# Side-chain changes in a minibinder against a DUF4314 domain-containing protein

A methionine with a long, flexible, nonpolar side chain lay in the middle of the chosen site on this DUF4314 domain-containing protein. Two target helices and their connecting loop formed the surface around it, which a 77-residue minibinder covered with two helices of its own.

Target sequence: MYFPDRKIVERVKEQYPEGSRVELIHMEDPYRIEMTAGLKGTVTSVDDTGTIHVHWDNGCCLGVVYGEDSCKKLDTVKVICYNDEETWDSRDDAMEFYLKAMASSEGSEQSRYAKIVSELAMGKAVCTDSEE

Starting binder: QKSKINLSPEIYEALAQAAAAIKPRNPRLYLLIFRFIARSNVSRDEKSRLLYDFYKRFRPYFEGSPEYEEVKRLVAQ

Structure prediction before any mutation:
């Protein structure tokens, strides 16, 4: 086991701040069959060895060890619609939902969904509260 | 009337922006966009023009996918 140097650890800390959403790519642990590729979780911390500590959605709290395990940061987006805040782990999933909503609505409701679609396309944090 | 979708300039711009942002690996979203245009309330000639323009512009991003044949069918109508 090789610990990465300090510059690498600082880069990992910058990339994975607390609250980041991640997806497991590979876990080198033959005793944890519930740790399968595609599992999602929330970063709790990155320690000085470069391990990314994660609270996984299945309840496990196993870390992603630098050089042994791997994960990827999710393209998480926050959508505020009718004062209801939703967090999406996939911008493309949010885009699909709101394209369908736009196709099945009309008038001012359709215009609201079109604004959400446009903002998702621009990579922005999305807010459509028309009362604002 | 019930299957017709209003395609105002605002809605068209949202579709164009979405199509430009979905790259390269999400052909199901392209299919949704083409279906939206195909179900729109614009004239047949304008619909054909819009479908063909989107097809020419974005084909590299959905060509070779399961969705490709349905997109071609929509454009050809």
């Amino acid at each position: 086991m090789y610990f990465p140097d300090r510059k690498i650890v600082e880069r990992v800390k910058e990339q994975y701040p607390e609250g980041s959403r991640v997806e497991l790519i590979h876990m080198e642990d033959p005793y944890r069959i519930e740790m399968t590729a595609g599992l999602k979780g929330t970063v709790t911390s990155v320690d000085d060895t470069g391990t990314i500590h994660v609270h996984w959605d299945n309840g496990c709290c196993l870390g992603v060890v630098y050089g042994e395990d791997s994960c990827k940061k999710l393209d998480t987006v926050k959508v505020i619609c009718y004062n209801d805040e939703e967090t999406w782990d996939s911008r493309d999933d949010a885009m699909e939902f709101y394209l369908k909503a736009m196709a099945s609505s009309e008038g001012s409701e359709q215009s609201r969904y079109a604004k959400i679609v446009s903002e998702l396309a621009m990579g922005k944090a999305v807010c459509t509260d028309s009362e604002e | 009337q019930k299957s017709k979708i209003n395609l105002s300039p605002e809605i068209y711009e949202a579709l164009a922006q979405a199509a430009a942002a979905i790259k390269p690996r999400n052909p199901r979203l392209y299919l949704l966009i083409f279906r939206f245009i195909a179900r729109s309330n614009v004239s047949r000639d304008e619909k054909s023009r819009l479908l063909y323009d989107f097809y020419k512009r974005f084909r590299p991003y959905f060509e070779g996918s399961p969705e490709y044949e349905e997109v071609k069918r929509l454009v050809a109508q």

In the starting model, that methionine, target M102, touched binder I11 and L15 on helix 1 and F36 on helix 2. Each trial was made on the parent, the best design up to that point, and compared with it. Nothing was tested at the bench: all structures and effects on binding came from computation.

## Trial 1: A18E

A18E, on binder helix 1, gave a large predicted loss. The alanine had rested against target M95, and the glutamate variant could not be placed on the target with confidence. A longer, charged side chain was probably hard to accommodate against nonpolar methionine.

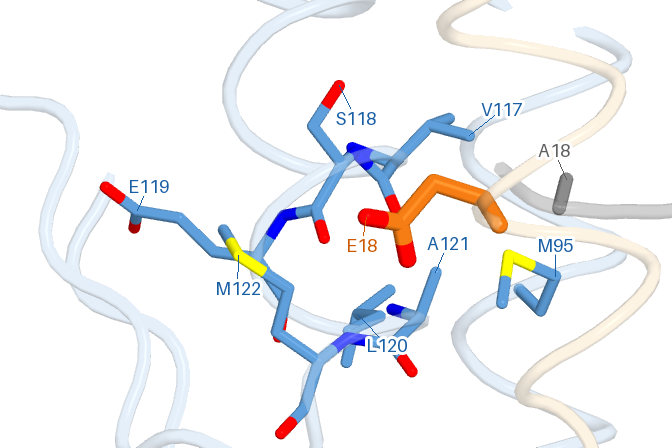
A18E near target M95, V117 and A121, with the variant overlaid on the parent's pose, the old side chain in gray, the new one in orange and target residues in blue. In every panel, a dashed line is a polar contact in that particular model; the text goes by what most predictions agree on, which may be fewer bonds.

## Trial 2: I11G

The variant with I11G in helix 1 ranked far worse. Isoleucine had packed against target M102 and Q110, whereas glycine yielded no reliable complex. Removing the side chain likely emptied that space and may also have loosened the helix.

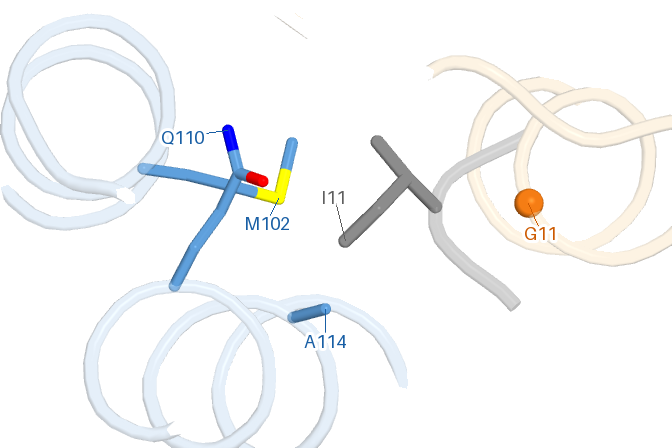
I11G overlaid on the parent's pose, with target M102, Q110 and A114.

## Trial 3: A21K

Predicted affinity decreased sharply with A21K. This helix 1 alanine had met target A121, methyl against methyl, and with lysine the binding mode became uncertain. A positive charge may have been unwelcome beside this nonpolar spot, though no dependable pose was available to confirm that.

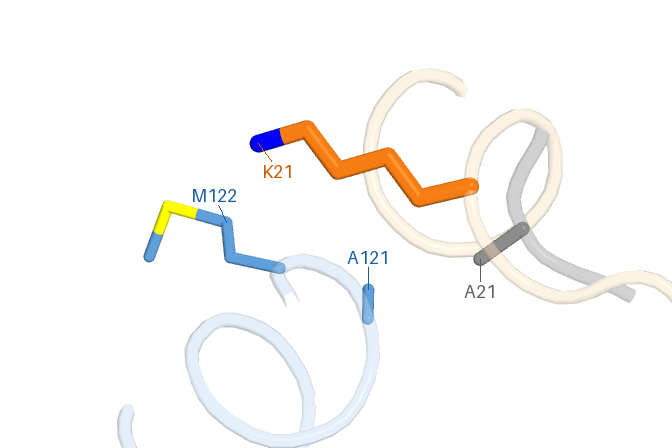
A21K beside target A121 and M122, superimposed on the parent's pose.

## Trial 4: F36W

F36W, on helix 2, was greatly inferior by the score. Phenylalanine had lain against target M102 and A103, but the tryptophan variant had no trustworthy placement. The larger double ring may have exceeded the room available.

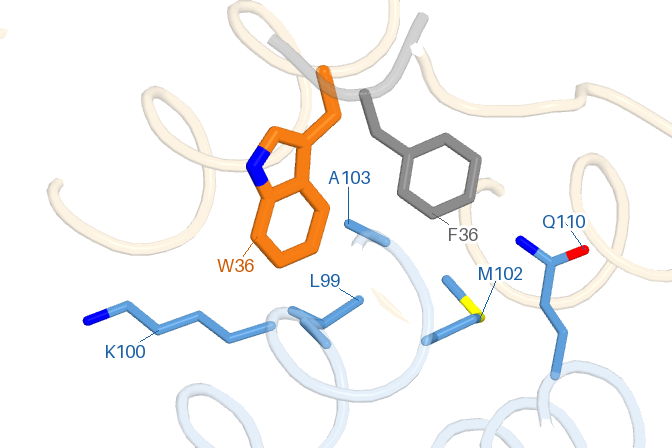
F36W with target L99, M102 and A103.

## Trial 5: N26D

With N26D, in the loop before helix 2, the design was predicted to bind much worse. Asparagine had hydrogen-bonded to target D92, and the aspartate version did not dock convincingly. The change kept the shape but replaced a hydrogen-bond donor with a negative charge, which D92 would be expected to repel.

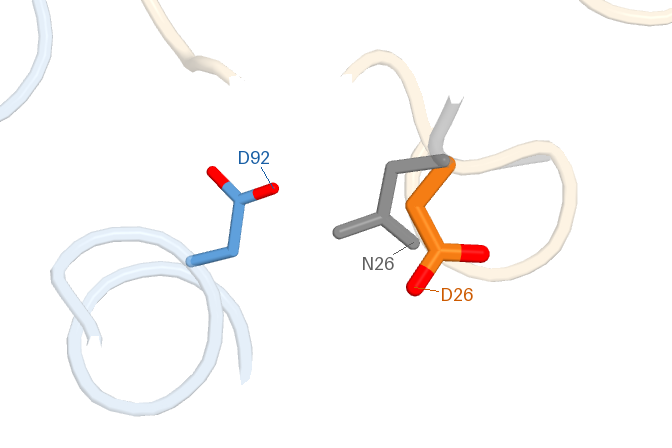
N26D and target D92, with the variant laid over the parent's pose.

## Trial 6: I33G

I33G brought a large predicted loss. The helix 2 isoleucine had packed against target L99, and without it the model found no dependable arrangement of the two proteins. Glycine presumably sacrificed both that hydrophobic contact and some helix stability.

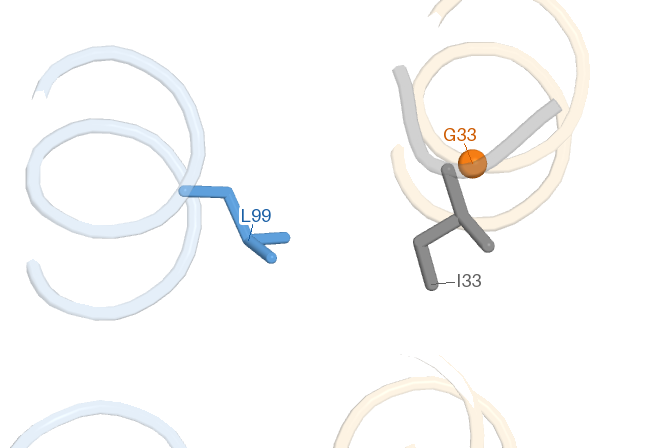
I33G opposite target L99.

## Trial 7: I11L

I11L ranked far worse than the parent, which was still the starting design. The isoleucine's contacts with target M102 and Q110 gave way to an uncertain pose. Leucine is the same size and similarly hydrophobic, but branches one carbon farther from the backbone, so shape may have mattered here.

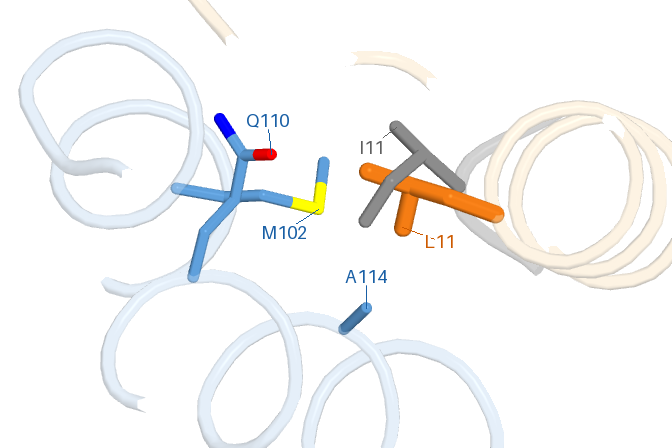
I11L among target M102, Q110 and A114.

## Trial 8: Y12L

Predicted affinity increased with Y12L, and this variant became the parent. Neither tyrosine nor leucine at this helix 1 position made a consistent contact with the target, so direct contacts did not explain the gain. Leucine favors helices and may have improved the binder's own fold.

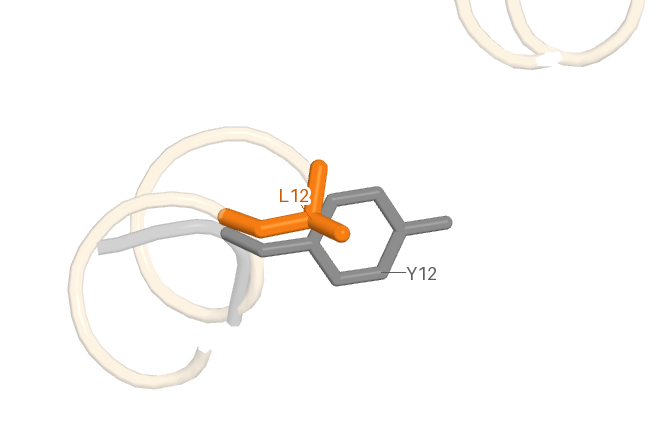
Y12L, with no target residue near enough to be drawn.

## Trial 9: R28H

R28H, on helix 2, was predicted to bind worse. Arginine's salt bridge to target E96 became a hydrogen bond from histidine, and the parent's backbone hydrogen bond from binder N6 to target Q110 disappeared. Shorter and mostly uncharged, histidine was probably a weaker partner for the glutamate.

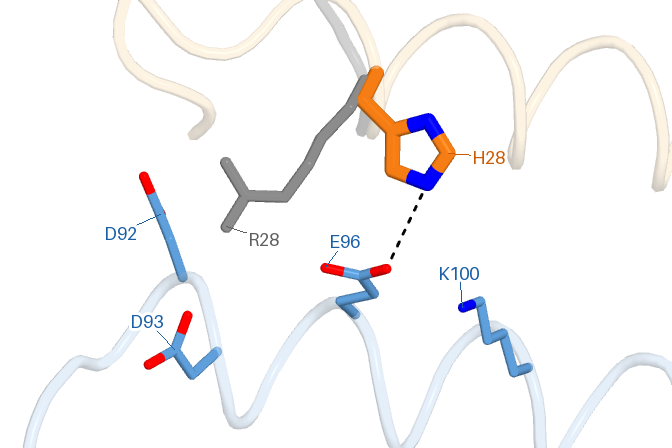
R28H near target D92, D93, E96 and K100.

## Trial 10: N6P

N6P, in the loop before helix 1, produced a predicted gain and joined Y12L in the new parent. Proline retained the backbone hydrogen bond to target Q110 and added packing against target E106. Its ring may have helped both by supplying contact surface and by stiffening the loop in a suitable shape.

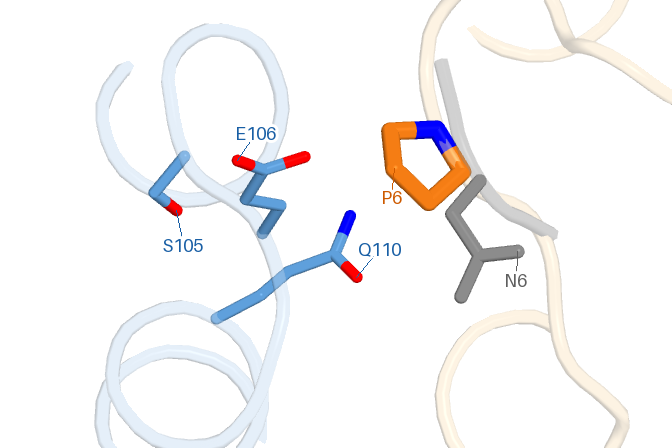
N6P beside target S105, E106 and Q110.

## Trial 11: F36I

F36I ranked about level with the parent and was not kept. Isoleucine held on to target A103 but exchanged phenylalanine's M102 contact for one with L99, which binder L32 now also touched. An aromatic ring therefore appeared unnecessary. Taken with F36W, this suggested a hydrophobic position with an upper limit on size.

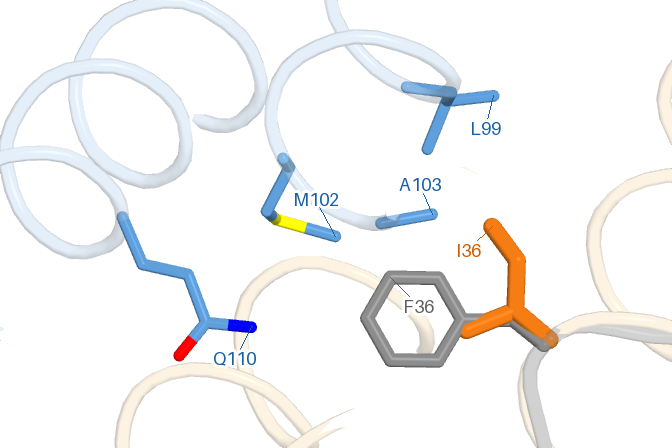
F36I against target L99, M102 and A103.

## Trial 12: A14H

Predicted affinity fell steeply with A14H on helix 1. Alanine had touched only target A114, while histidine also reached K115 and S118 and hydrogen-bonded to the latter. Binder I11 gained contact with A114, and binder L29 and L32 with target L99.

However, binder E10 lost its packing and hydrogen bond with target S111, and binder P6 lost its backbone bond to Q110. The ring seemed to have pushed this end of the binder out of position, at a cost the new contacts did not repay.

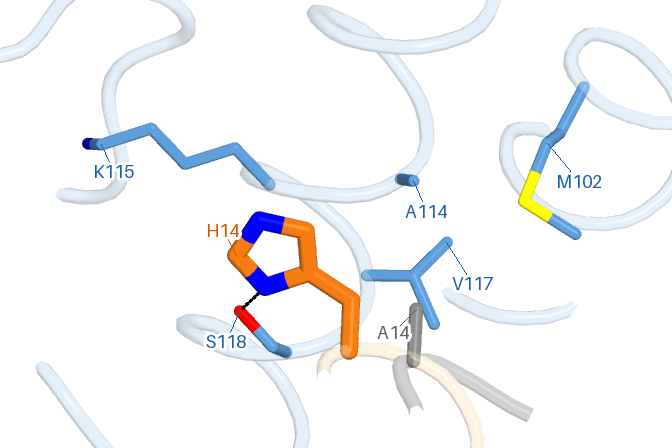
A14H with target A114, K115, V117 and S118.

## Trial 13: I11V

I11V left predicted affinity essentially unchanged, so the parent kept isoleucine. In this parent I11 packed only against target Q110; valine touched both Q110 and M102, and binder A14 picked up target V117. Valine shares isoleucine's branching next to the backbone, which leucine and glycine lack. That could explain the pattern, although those two had been tried on an earlier parent.

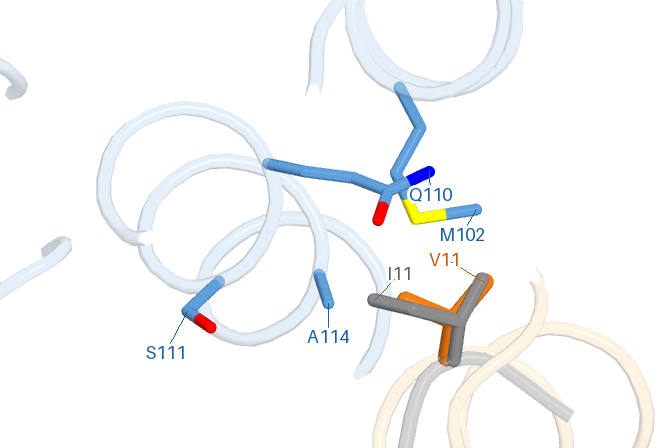
I11V near target M102, Q110, S111 and A114.

## Trial 14: A21H

A21H was roughly equal to the parent by the score and was not carried forward. Histidine packed against target A121 just as alanine had. Since a ring fitted here, the earlier loss with lysine more likely reflected its charge or long reach than bulk alone.

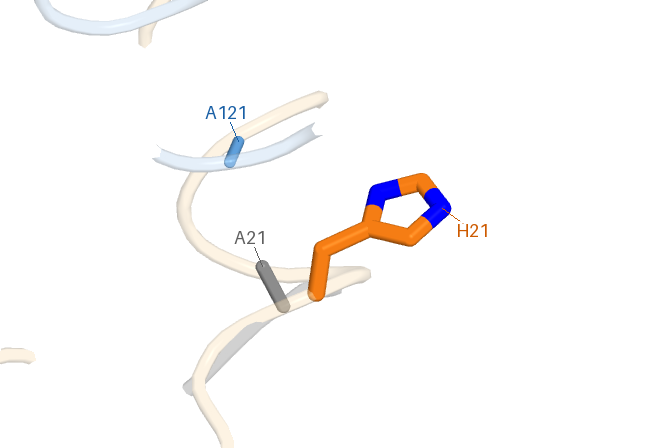
A21H next to target A121.

## Trial 15: L15M

L15M, on helix 1, ranked worse. Methionine preserved leucine's contact with target M102 and binder L32 gained one with target L99, but binder P6 no longer packed against target E106. The more flexible chain may have seated the binder less precisely, though the contacts offered only a partial explanation.

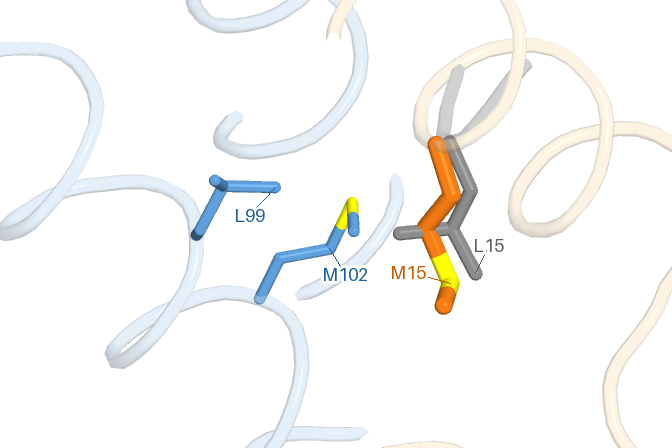
L15M facing target L99 and M102.

## Trial 16: N26K

N26K gave neither a clear predicted gain nor a loss, and asparagine stayed. Its hydrogen bond to target D92 was replaced by lysine packing on D92 and forming a salt bridge with target D93, while binder L29 lost contact with D92. These effects may have offset each other. Together with N26D, the result suggested that this acidic patch accepted a neutral donor or a positive charge, but not another acid.

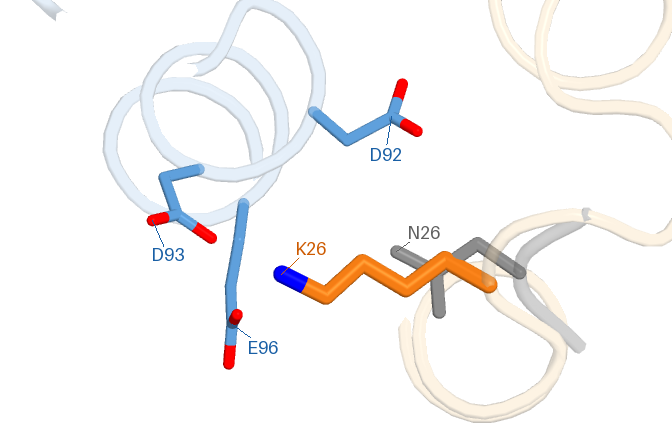
N26K with target D92, D93 and E96.

## Trial 17: I5W

The I5W variant, altered in the loop before helix 1, was inferior by the score. Isoleucine had packed against target A103, whereas tryptophan only grazed A103 and Q110. Neighboring binder P6 lost both its E106 contact and its backbone hydrogen bond to Q110, suggesting that the large ring had displaced the loop.

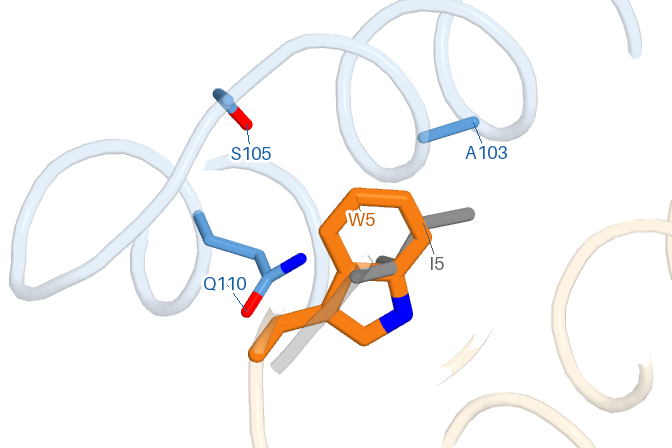
I5W near target A103, S105 and Q110, with the parent binder overlaid on the new pose.

## Trial 18: I33Y

With I33Y the design was predicted to bind far worse. Isoleucine had fitted against target L99, and tyrosine left the complex without a credible pose. Its long ring and polar hydroxyl probably suited that spot poorly. Since glycine had also caused a large predicted loss, a medium-sized nonpolar side chain looked the best match.

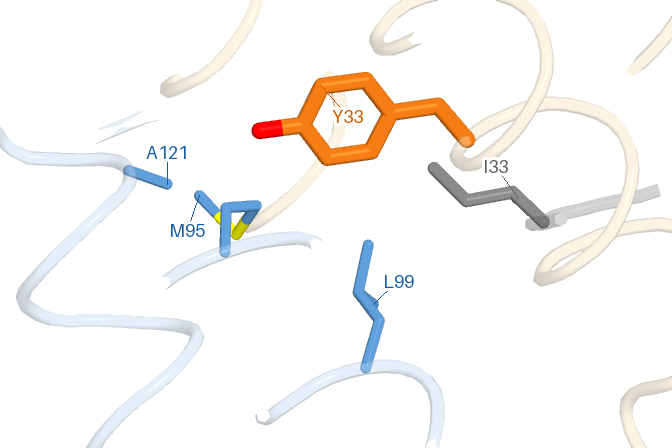
I33Y with target M95, L99 and A121.

## The final design

The best design came from trial 10 and carried N6P and Y12L. It ranked better than the start, and its interface was modelled with confidence.

Final binder: QKSKIPLSPEILEALAQAAAAIKPRNPRLYLLIFRFIARSNVSRDEKSRLLYDFYKRFRPYFEGSPEYEEVKRLVAQ

Relative to the starting model, it added the P6 contacts with target E106 and Q110 and a salt bridge between binder R25 and target D92. Binder I11 no longer packed against target M102, which remained covered by L15 and F36.

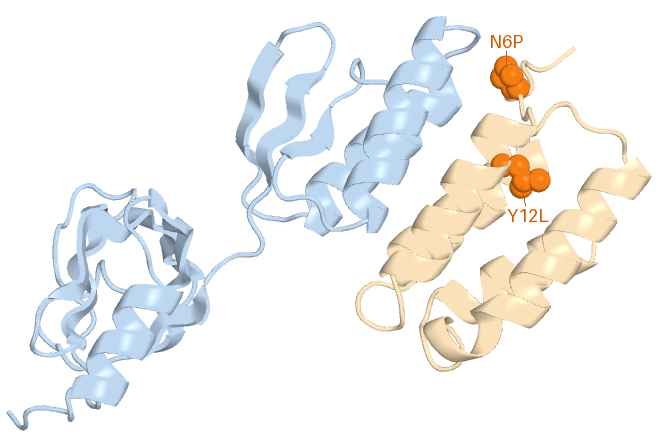
The whole final complex, with the target in pale blue, the binder in pale orange and the side chains that differ from the start as orange spheres.

## What the predictions favored at this site

The predictions favored a closely fitted hydrophobic center over target M95, L99, M102 and A103. In the binder, that meant isoleucine or valine at 11, leucine over methionine at 15, isoleucine at 33, and phenylalanine or isoleucine at 36. Binder L29 and L32 also lay in the interface but were never varied. Alanine was preferred to histidine at 14, opposite target A114, and to glutamate at 18, opposite M95. Position 21 accepted alanine or histidine.

At the acidic end of the site, around target D92, D93 and E96, the models favored arginine at binder 28 and asparagine or lysine at 26. At the other end they favored isoleucine at 5 and proline at 6, with the backbone hydrogen bond to target Q110 intact; several lower-ranked variants had lost that bond. Away from the interface, leucine was preferred to tyrosine at 12.

The changes to avoid, according to the predictions, were large rings at binder 5, 14 and 33, tryptophan at 36, glycine at 11 or 33, leucine at 11, acids at 18 or 26, and lysine at 21. Added contacts did not by themselves raise predicted affinity, and side chains that preserved the existing fit generally fared best.